Scientist: The target is a family M24 metallopeptidase from Bacillota.

Target sequence: MKTAVEELQQVLRDHVLEQEADAALVTSPQNRLYLTGFPSSAGWVLITPEKSYFLTDFRYFEAAERQVKSCEVVLLNNLSQNFCEIAQRHGINRVLVENVGLNLADAKTYREMFGFMGVKTVEDNTLDRLLRGLRAIKTPQELQKIRDSQAITDAAFSHILTMLRPGLTEREVALEIEFFMRRSGAQGVAFDLIVVSGANGSLCHGVPSEKKIEKGDLVTMDIGALLDGYHSDMTRTVGMGHLSQEQERVYHTVLSAQMAAIEKAAPGVVCSEVDRAARDIIDQDYPGTFGHSTGHGVGVEIHEWPNFAPNCKEVLRPGMVVTAEPGIYLPGKFGVRIEDMIAITEDGCENLTASDKSLLIL

Starting binder: GKEEMIQELSEIYQQLKEILKKGTSEDDEKFEELLEELKELFKEFFEEFGDENMKDLFNFSYNQYKKQFEEQKRRRQ

Computed backbone of the complex, before any changes:
């Protein structure tokens, strides 16, 4: 089974790229983690057709040397000279860079540095697309890390249900969820948690406030753990005390849409068709209330490829992990979102989220 | 300006690399001419921009190519 580094090495050996390249430079934290399995705040991965290198400083070198199997770990002493030696050893003429994630100052630095080695930086999205494609298909080990992360998130939801009551602020609820996840072994949150209640629920990316949760509120909690570098993402909406007929109807519409997306998701299905399955249900009775995509990929980043979006032509393949999270947002009134993570299998999908989706009124 | 001069230097480096990859004596004179051209172009670059970091990198890379060329010539004898 080829590692991601070996896959990139093969692409470079095969000379199949529109722009010829004989090396790739990866500097972003998430792609370094993906390629090496080793979290670090600094470093460079330089991939050549024959051999690949993870350059890191004294702080990380000993641990990286023991843990990183995909690359030769190199102790950084002078970046320009380290790169020059590798470039000369492997006859590097053209190096791919992360065009999307690399800021202009760093891009200029690498262009100039490599220019003095006779190496041209390939400043287009080729490397970004290669990494995006590789990351989209999870290995069994990556899938297990995502399951473990999601299990913490599910447990946090179960925990908060024992404590939710009128009078708690949105911020207090968010804080309790985060502490629970960290106590359970998470590195932290996958993203800034969302806890919105009542009228604040119409804000799909609302920030937890000092608003107190009240009887009659819907409470939306969009939460996720970060564990071993992998993210989880889950949304549940619950009622406090009692709900109106409108609140219940909207909830069940979102649930029906969410279930329709999951039922549609299978290998060979176009991502936009999954989005359409959910969106058509919502638009029948609540047109104009669902303004975001149905889902996104999850992995070493919270938002990855592919997307369940109206215009996404990508085809689902086994090993992809994607959220299904339609919502209805009624400005100034309330909102509902229900979200699971699903993994695409050989004949359908597996729901990675274990938390109950029935309408809970607490 | 600076970007254009770096591109010119890079193109000379690429020619040096091609000669070393080929490894034949046919291009020995051209290699030495390109080394001189590289040196003169860098002198102009440094006079105009005065970049000490690039000076250090240039000296390192220039000496590495020169060393590799001389070693390759000796192995052919």

All structures and binding outcomes here are computed, not measured.

What is the expected outcome of the binder changes Ile6→Met + Gln14→Asn + Tyr65→Phe?

Colleague: Binding is likely impaired. Ile6, in the binder's first helix, rests against target Glu112 and Gly115, while Gln14 and Tyr65 only graze the target. The variant cannot be placed reliably, so its contacts are unknown and no single change can be blamed.

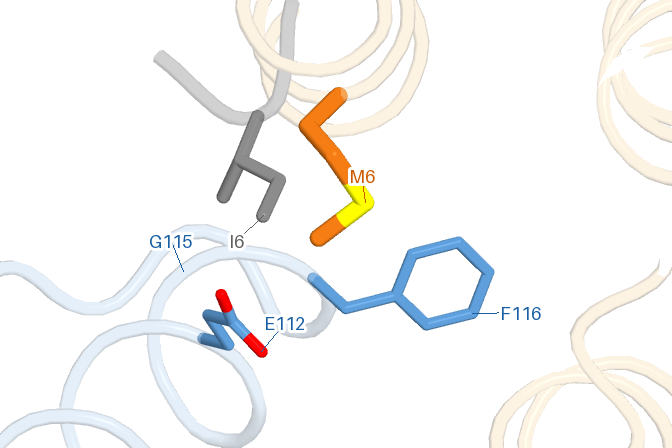
Ile6→Met near target Glu112, Gly115 and Phe116, with the old side chain gray, the new one orange and target residues blue. Dashes in these pictures mark polar contacts in a single prediction; some don't hold up in repeat predictions, and the text doesn't count them.

Scientist: Does Lys2→Gln + Glu3→Trp reduce affinity?

Colleague: Yes, predicted affinity falls. Binder Lys2 forms a salt bridge with target Glu112, and Glu3 lies at the edge of target Arg111. Removing both charges may spoil that electrostatic match, though the variant's position is uncertain.

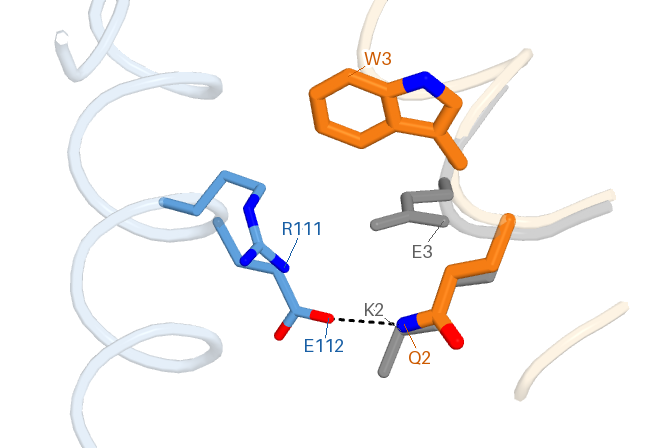
Lys2→Gln + Glu3→Trp near target Arg111 and Glu112.

Scientist: Would Leu9→Glu + Phe58→Leu + Phe60→Lys hurt binding?

Colleague: Yes, it's predicted to hurt badly. Binder Leu9 contacts target Phe116, which Phe58 just brushes. Phe60, in the third helix, covers target Gln81, Cys84 and Glu85. No dependable arrangement emerges, but putting charges at two hydrophobic contacts is plausibly costly.

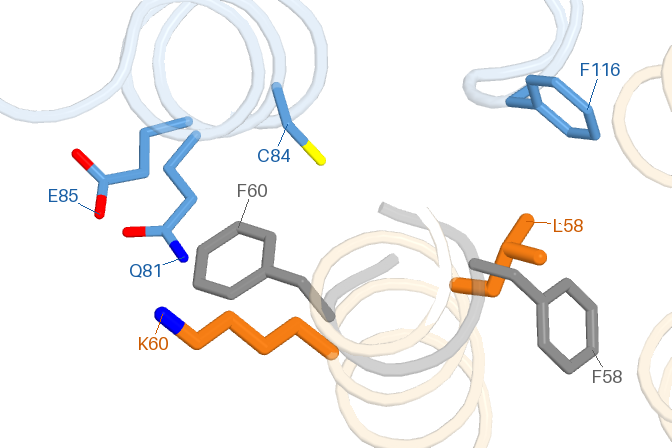
Phe58→Leu + Phe60→Lys near target Gln81, Cys84, Glu85 and Phe116.

Scientist: I'm considering ordering Gln14→Lys + Met54→Gln + Phe58→Trp. Is it better or worse than the running best?

Colleague: Worse; predicted binding drops. Binder Met54 lies against target Glu112 and Phe116, and polar glutamine may suit that aromatic ring less. With the placement unresolved, the changes at the two marginal contacts could also be responsible.

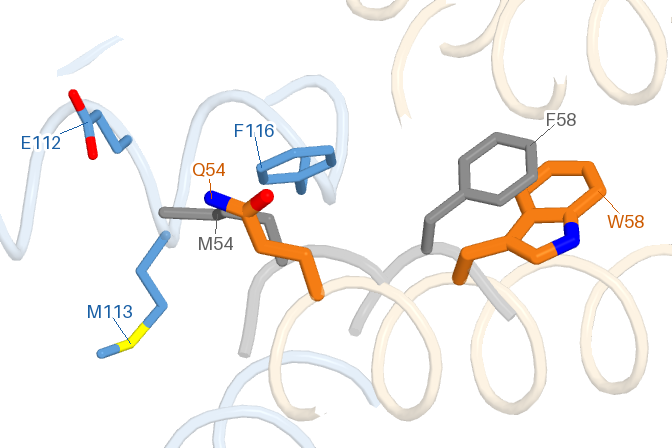
Met54→Gln + Phe58→Trp near target Glu112, Met113 and Phe116.

Scientist: Is Leu9→Asp predicted to be an improvement?

Colleague: No, a large step backward. The variant finds no convincing fit, and this time one change accounts for it. Burying a carboxylate against target Phe116 would strip away its water without offering a partner, which could also explain the earlier result with glutamate here.

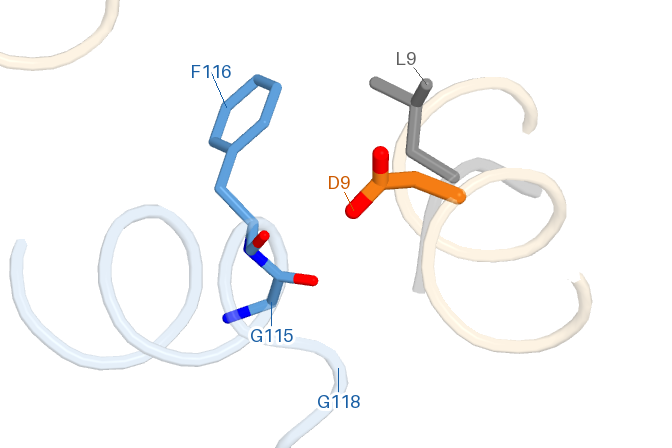
Leu9→Asp near target Gly115, Phe116 and Gly118.

Scientist: Does Met54→Ser + Leu57→Val + Phe60→Arg enhance binding?

Colleague: No, it reduces predicted binding. Binder Leu57 nestles among target Ser80, Met113, Phe116 and Met117. Valine is shorter, and serine and arginine replace two more hydrophobic contacts. The third helix may lose its grip, although the modelled complex is too uncertain to show that.

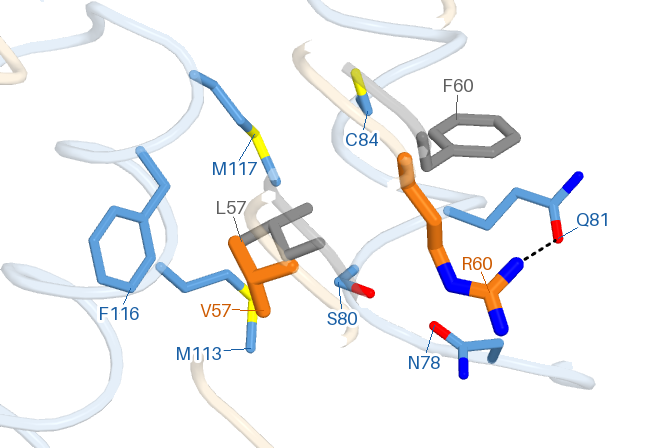
Leu57→Val + Phe60→Arg near target Ser80, Gln81, Cys84, Met113, Phe116 and Met117.

Scientist: What is expected of Lys17→Met + Phe60→Leu?

Colleague: Likely impaired binding, so the starting design remains the running best. Binder Lys17 hydrogen-bonds to target Asn93 and the backbone of Ile92, Met117 and Gly118. Methionine cannot donate those bonds, and leucine offers less surface than Phe60. Either could matter, and there is no trustworthy placement to consult.

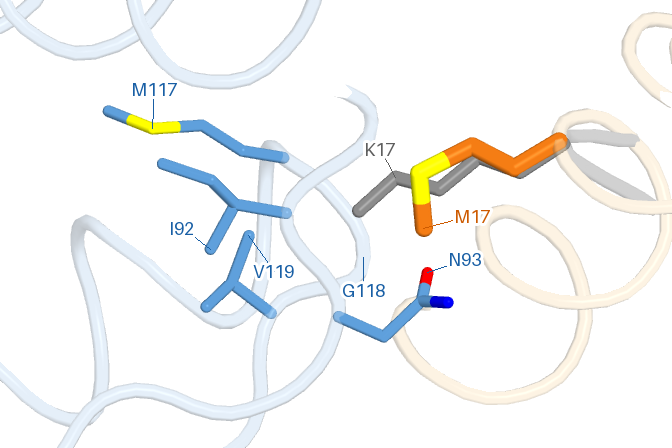
Lys17→Met, overlaid on the earlier design's pose, near target Ile92, Asn93, Met117 and Gly118.

Scientist: Does Phe58→Met reduce affinity?

Colleague: No, predicted affinity stays about the same. Flexible methionine meets target Phe116 more fully than Phe58 does, and binder Ser61 and Gln64 gain contacts with target Gln88. However, binder Leu57 loses Phe116, and Lys17 loses its bond to target Met117. These shifts may cancel, and the change isn't kept.

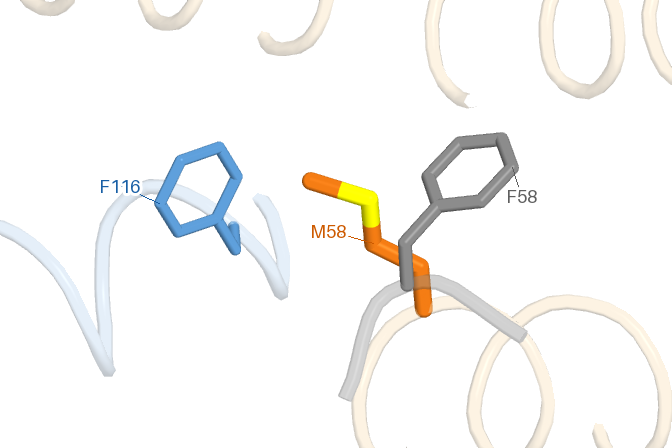
Phe58→Met beside target Phe116.

Scientist: Would Leu9→Ala + Tyr13→Val hurt binding?

Colleague: No, likely no real effect, and neither is kept. Binder Ala9 still touches target Phe116. Val13 retains Tyr13's contact with target Met117 and Gly118 but loses Phe116, including a backbone hydrogen bond, while binder Leu57 gains target Cys84. Position 9 seems to tolerate shrinking better than charge.

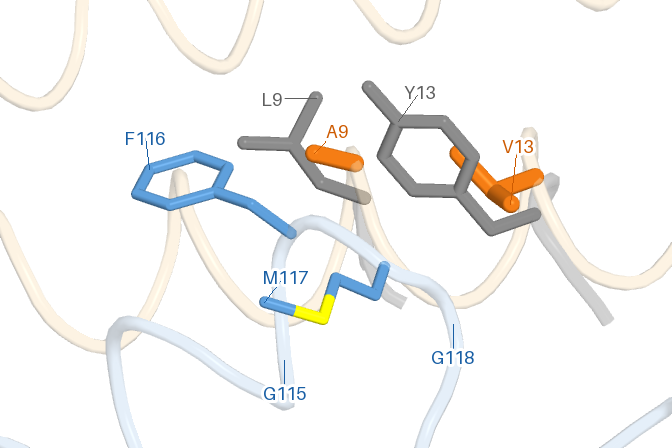
Leu9→Ala + Tyr13→Val near target Gly115, Phe116, Met117 and Gly118.

Scientist: If I order Tyr13→Phe, should I expect better or worse binding?

Colleague: Better; predicted binding improves, making this the running best. The ring still lies against target Phe116, Met117 and Gly118. The hydroxyl's bond to the Phe116 backbone goes, as does binder Lys17's bond to Met117. Perhaps that hydroxyl never repays the cost of leaving water.

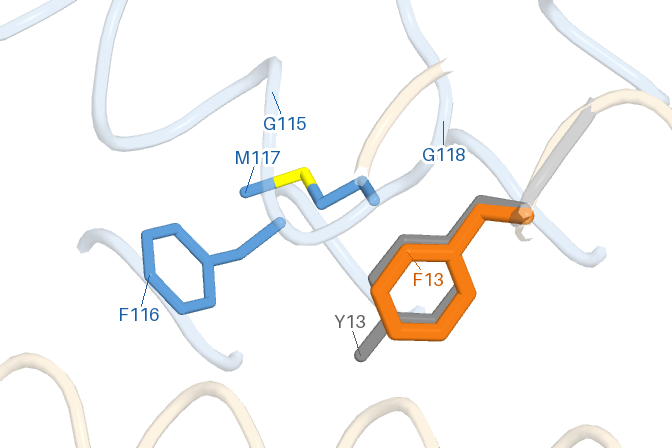
Tyr13→Phe near target Gly115, Phe116, Met117 and Gly118.

Scientist: Would you tell me whether Glu18→Ala improves on that?

Colleague: Yes, it's a predicted improvement, and it carries forward. Neither residue at this first-helix position makes lasting contact with the target, so contacts don't explain it. Alanine's preference for helices is one possibility.

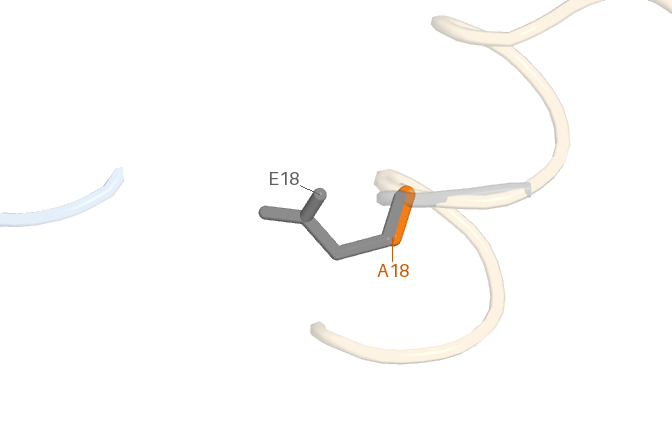
Glu18→Ala, with no target residue close enough to draw.

Scientist: Does Gln7→Glu + Met54→Tyr + Arg75→Ala enhance binding?

Colleague: Yes, in the prediction, and all three join the running best. Binder Glu7 forms a salt bridge with target Lys120, where glutamine has no stable contact. Tyr54 keeps methionine's contacts with target Glu112 and Phe116 and adds a hydrogen bond to Glu112. Position 75 stays disengaged. Both new interactions could help, but neither is isolated.

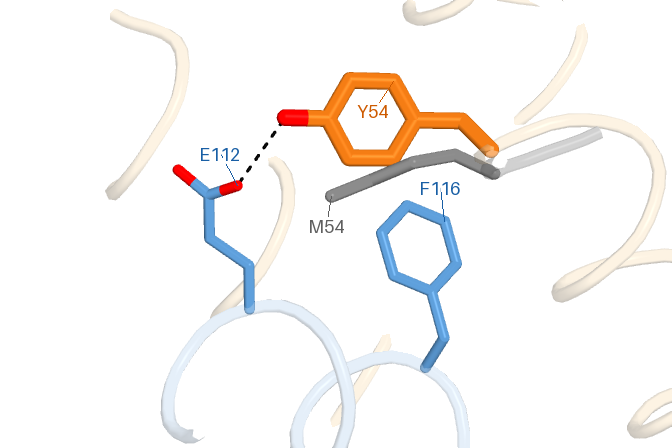
Met54→Tyr beside target Glu112 and Phe116.

Scientist: What is the expected outcome of Ser61→Asn + Gln64→Tyr?

Colleague: Likely improved binding, and both are kept. Binder Asn61 preserves serine's bond to the target Phe116 backbone, while also touching Cys84 and bonding to Gln88. Tyr64 leans against Gln88, replacing a backbone hydrogen bond. Binder Leu57 gains target Cys84 and Met117, though binder Phe13 and Tyr65 lose Met117, and Gln68 loses Gln88. The larger pair may fill this region better.

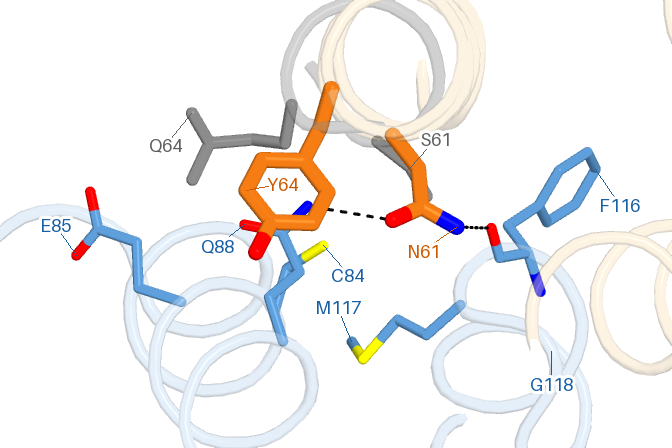
Ser61→Asn + Gln64→Tyr near target Cys84, Gln88, Phe116 and Met117.

Scientist: Does Ile6→Phe reduce affinity?

Colleague: Yes, predicted affinity falls sharply, so it is dropped. The ring meets target Glu112, Gly115 and Phe116, just as isoleucine does in the running best. Yet despite some gains elsewhere, binder Glu3 loses its salt bridge to target Arg111, Leu9 loses Phe116, and Phe13 loses Gly118. The extra bulk may displace the first helix.

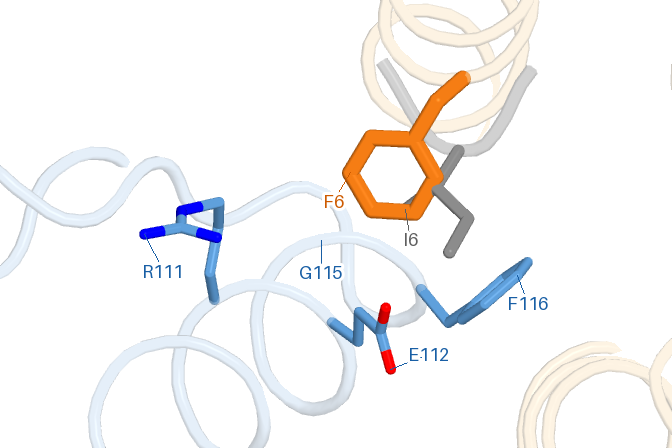
Ile6→Phe near target Arg111, Glu112, Gly115 and Phe116.

Scientist: Which design is best overall?

Colleague: The one carrying Gln7→Glu + Tyr13→Phe + Glu18→Ala + Met54→Tyr + Ser61→Asn + Gln64→Tyr + Arg75→Ala. It is predicted to bind far better than the start, with a confidently modelled interface.

Final sequence: GKEEMIEELSEIFQQLKAILKKGTSEDDEKFEELLEELKELFKEFFEEFGDENYKDLFNFNYNYYKKQFEEQKRARQ

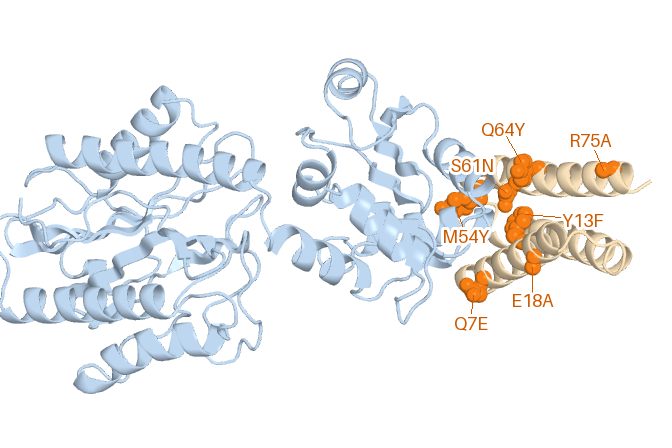
The final complex, with the target pale blue, the binder pale orange and side chains that differ from the start as orange spheres.

Scientist: What does this target want from a binder?

Colleague: The predictions favor a hydrophobic enclosure for target Phe116, formed by binder Ile6, Leu9, Phe13, Phe42, Phe45, Tyr54, Leu57 and Phe58. Position 13 does better with phenylalanine than tyrosine, and position 58 also accepts methionine. Binder Phe60 and Tyr64 lay their rings along the target helix from Gln81 to Gln88.

Around that core, the favored design has matched polar partners. Binder Glu3 and Glu7 pair with target Arg111 and Lys120, Lys17 donates bonds to target loop residues, Tyr54 bonds to target Glu112, and Asn61 links target Gln88 with the Phe116 backbone. Their individual worth remains untested.

The clearest things to avoid are an acidic residue at binder position 9 and a bulky ring at 6. More tentatively, since these changes come only in combinations, the predictions discourage removing the charges at 2, 3 and 17, shortening Leu57, putting serine or glutamine at 54, or giving up the ring at 60.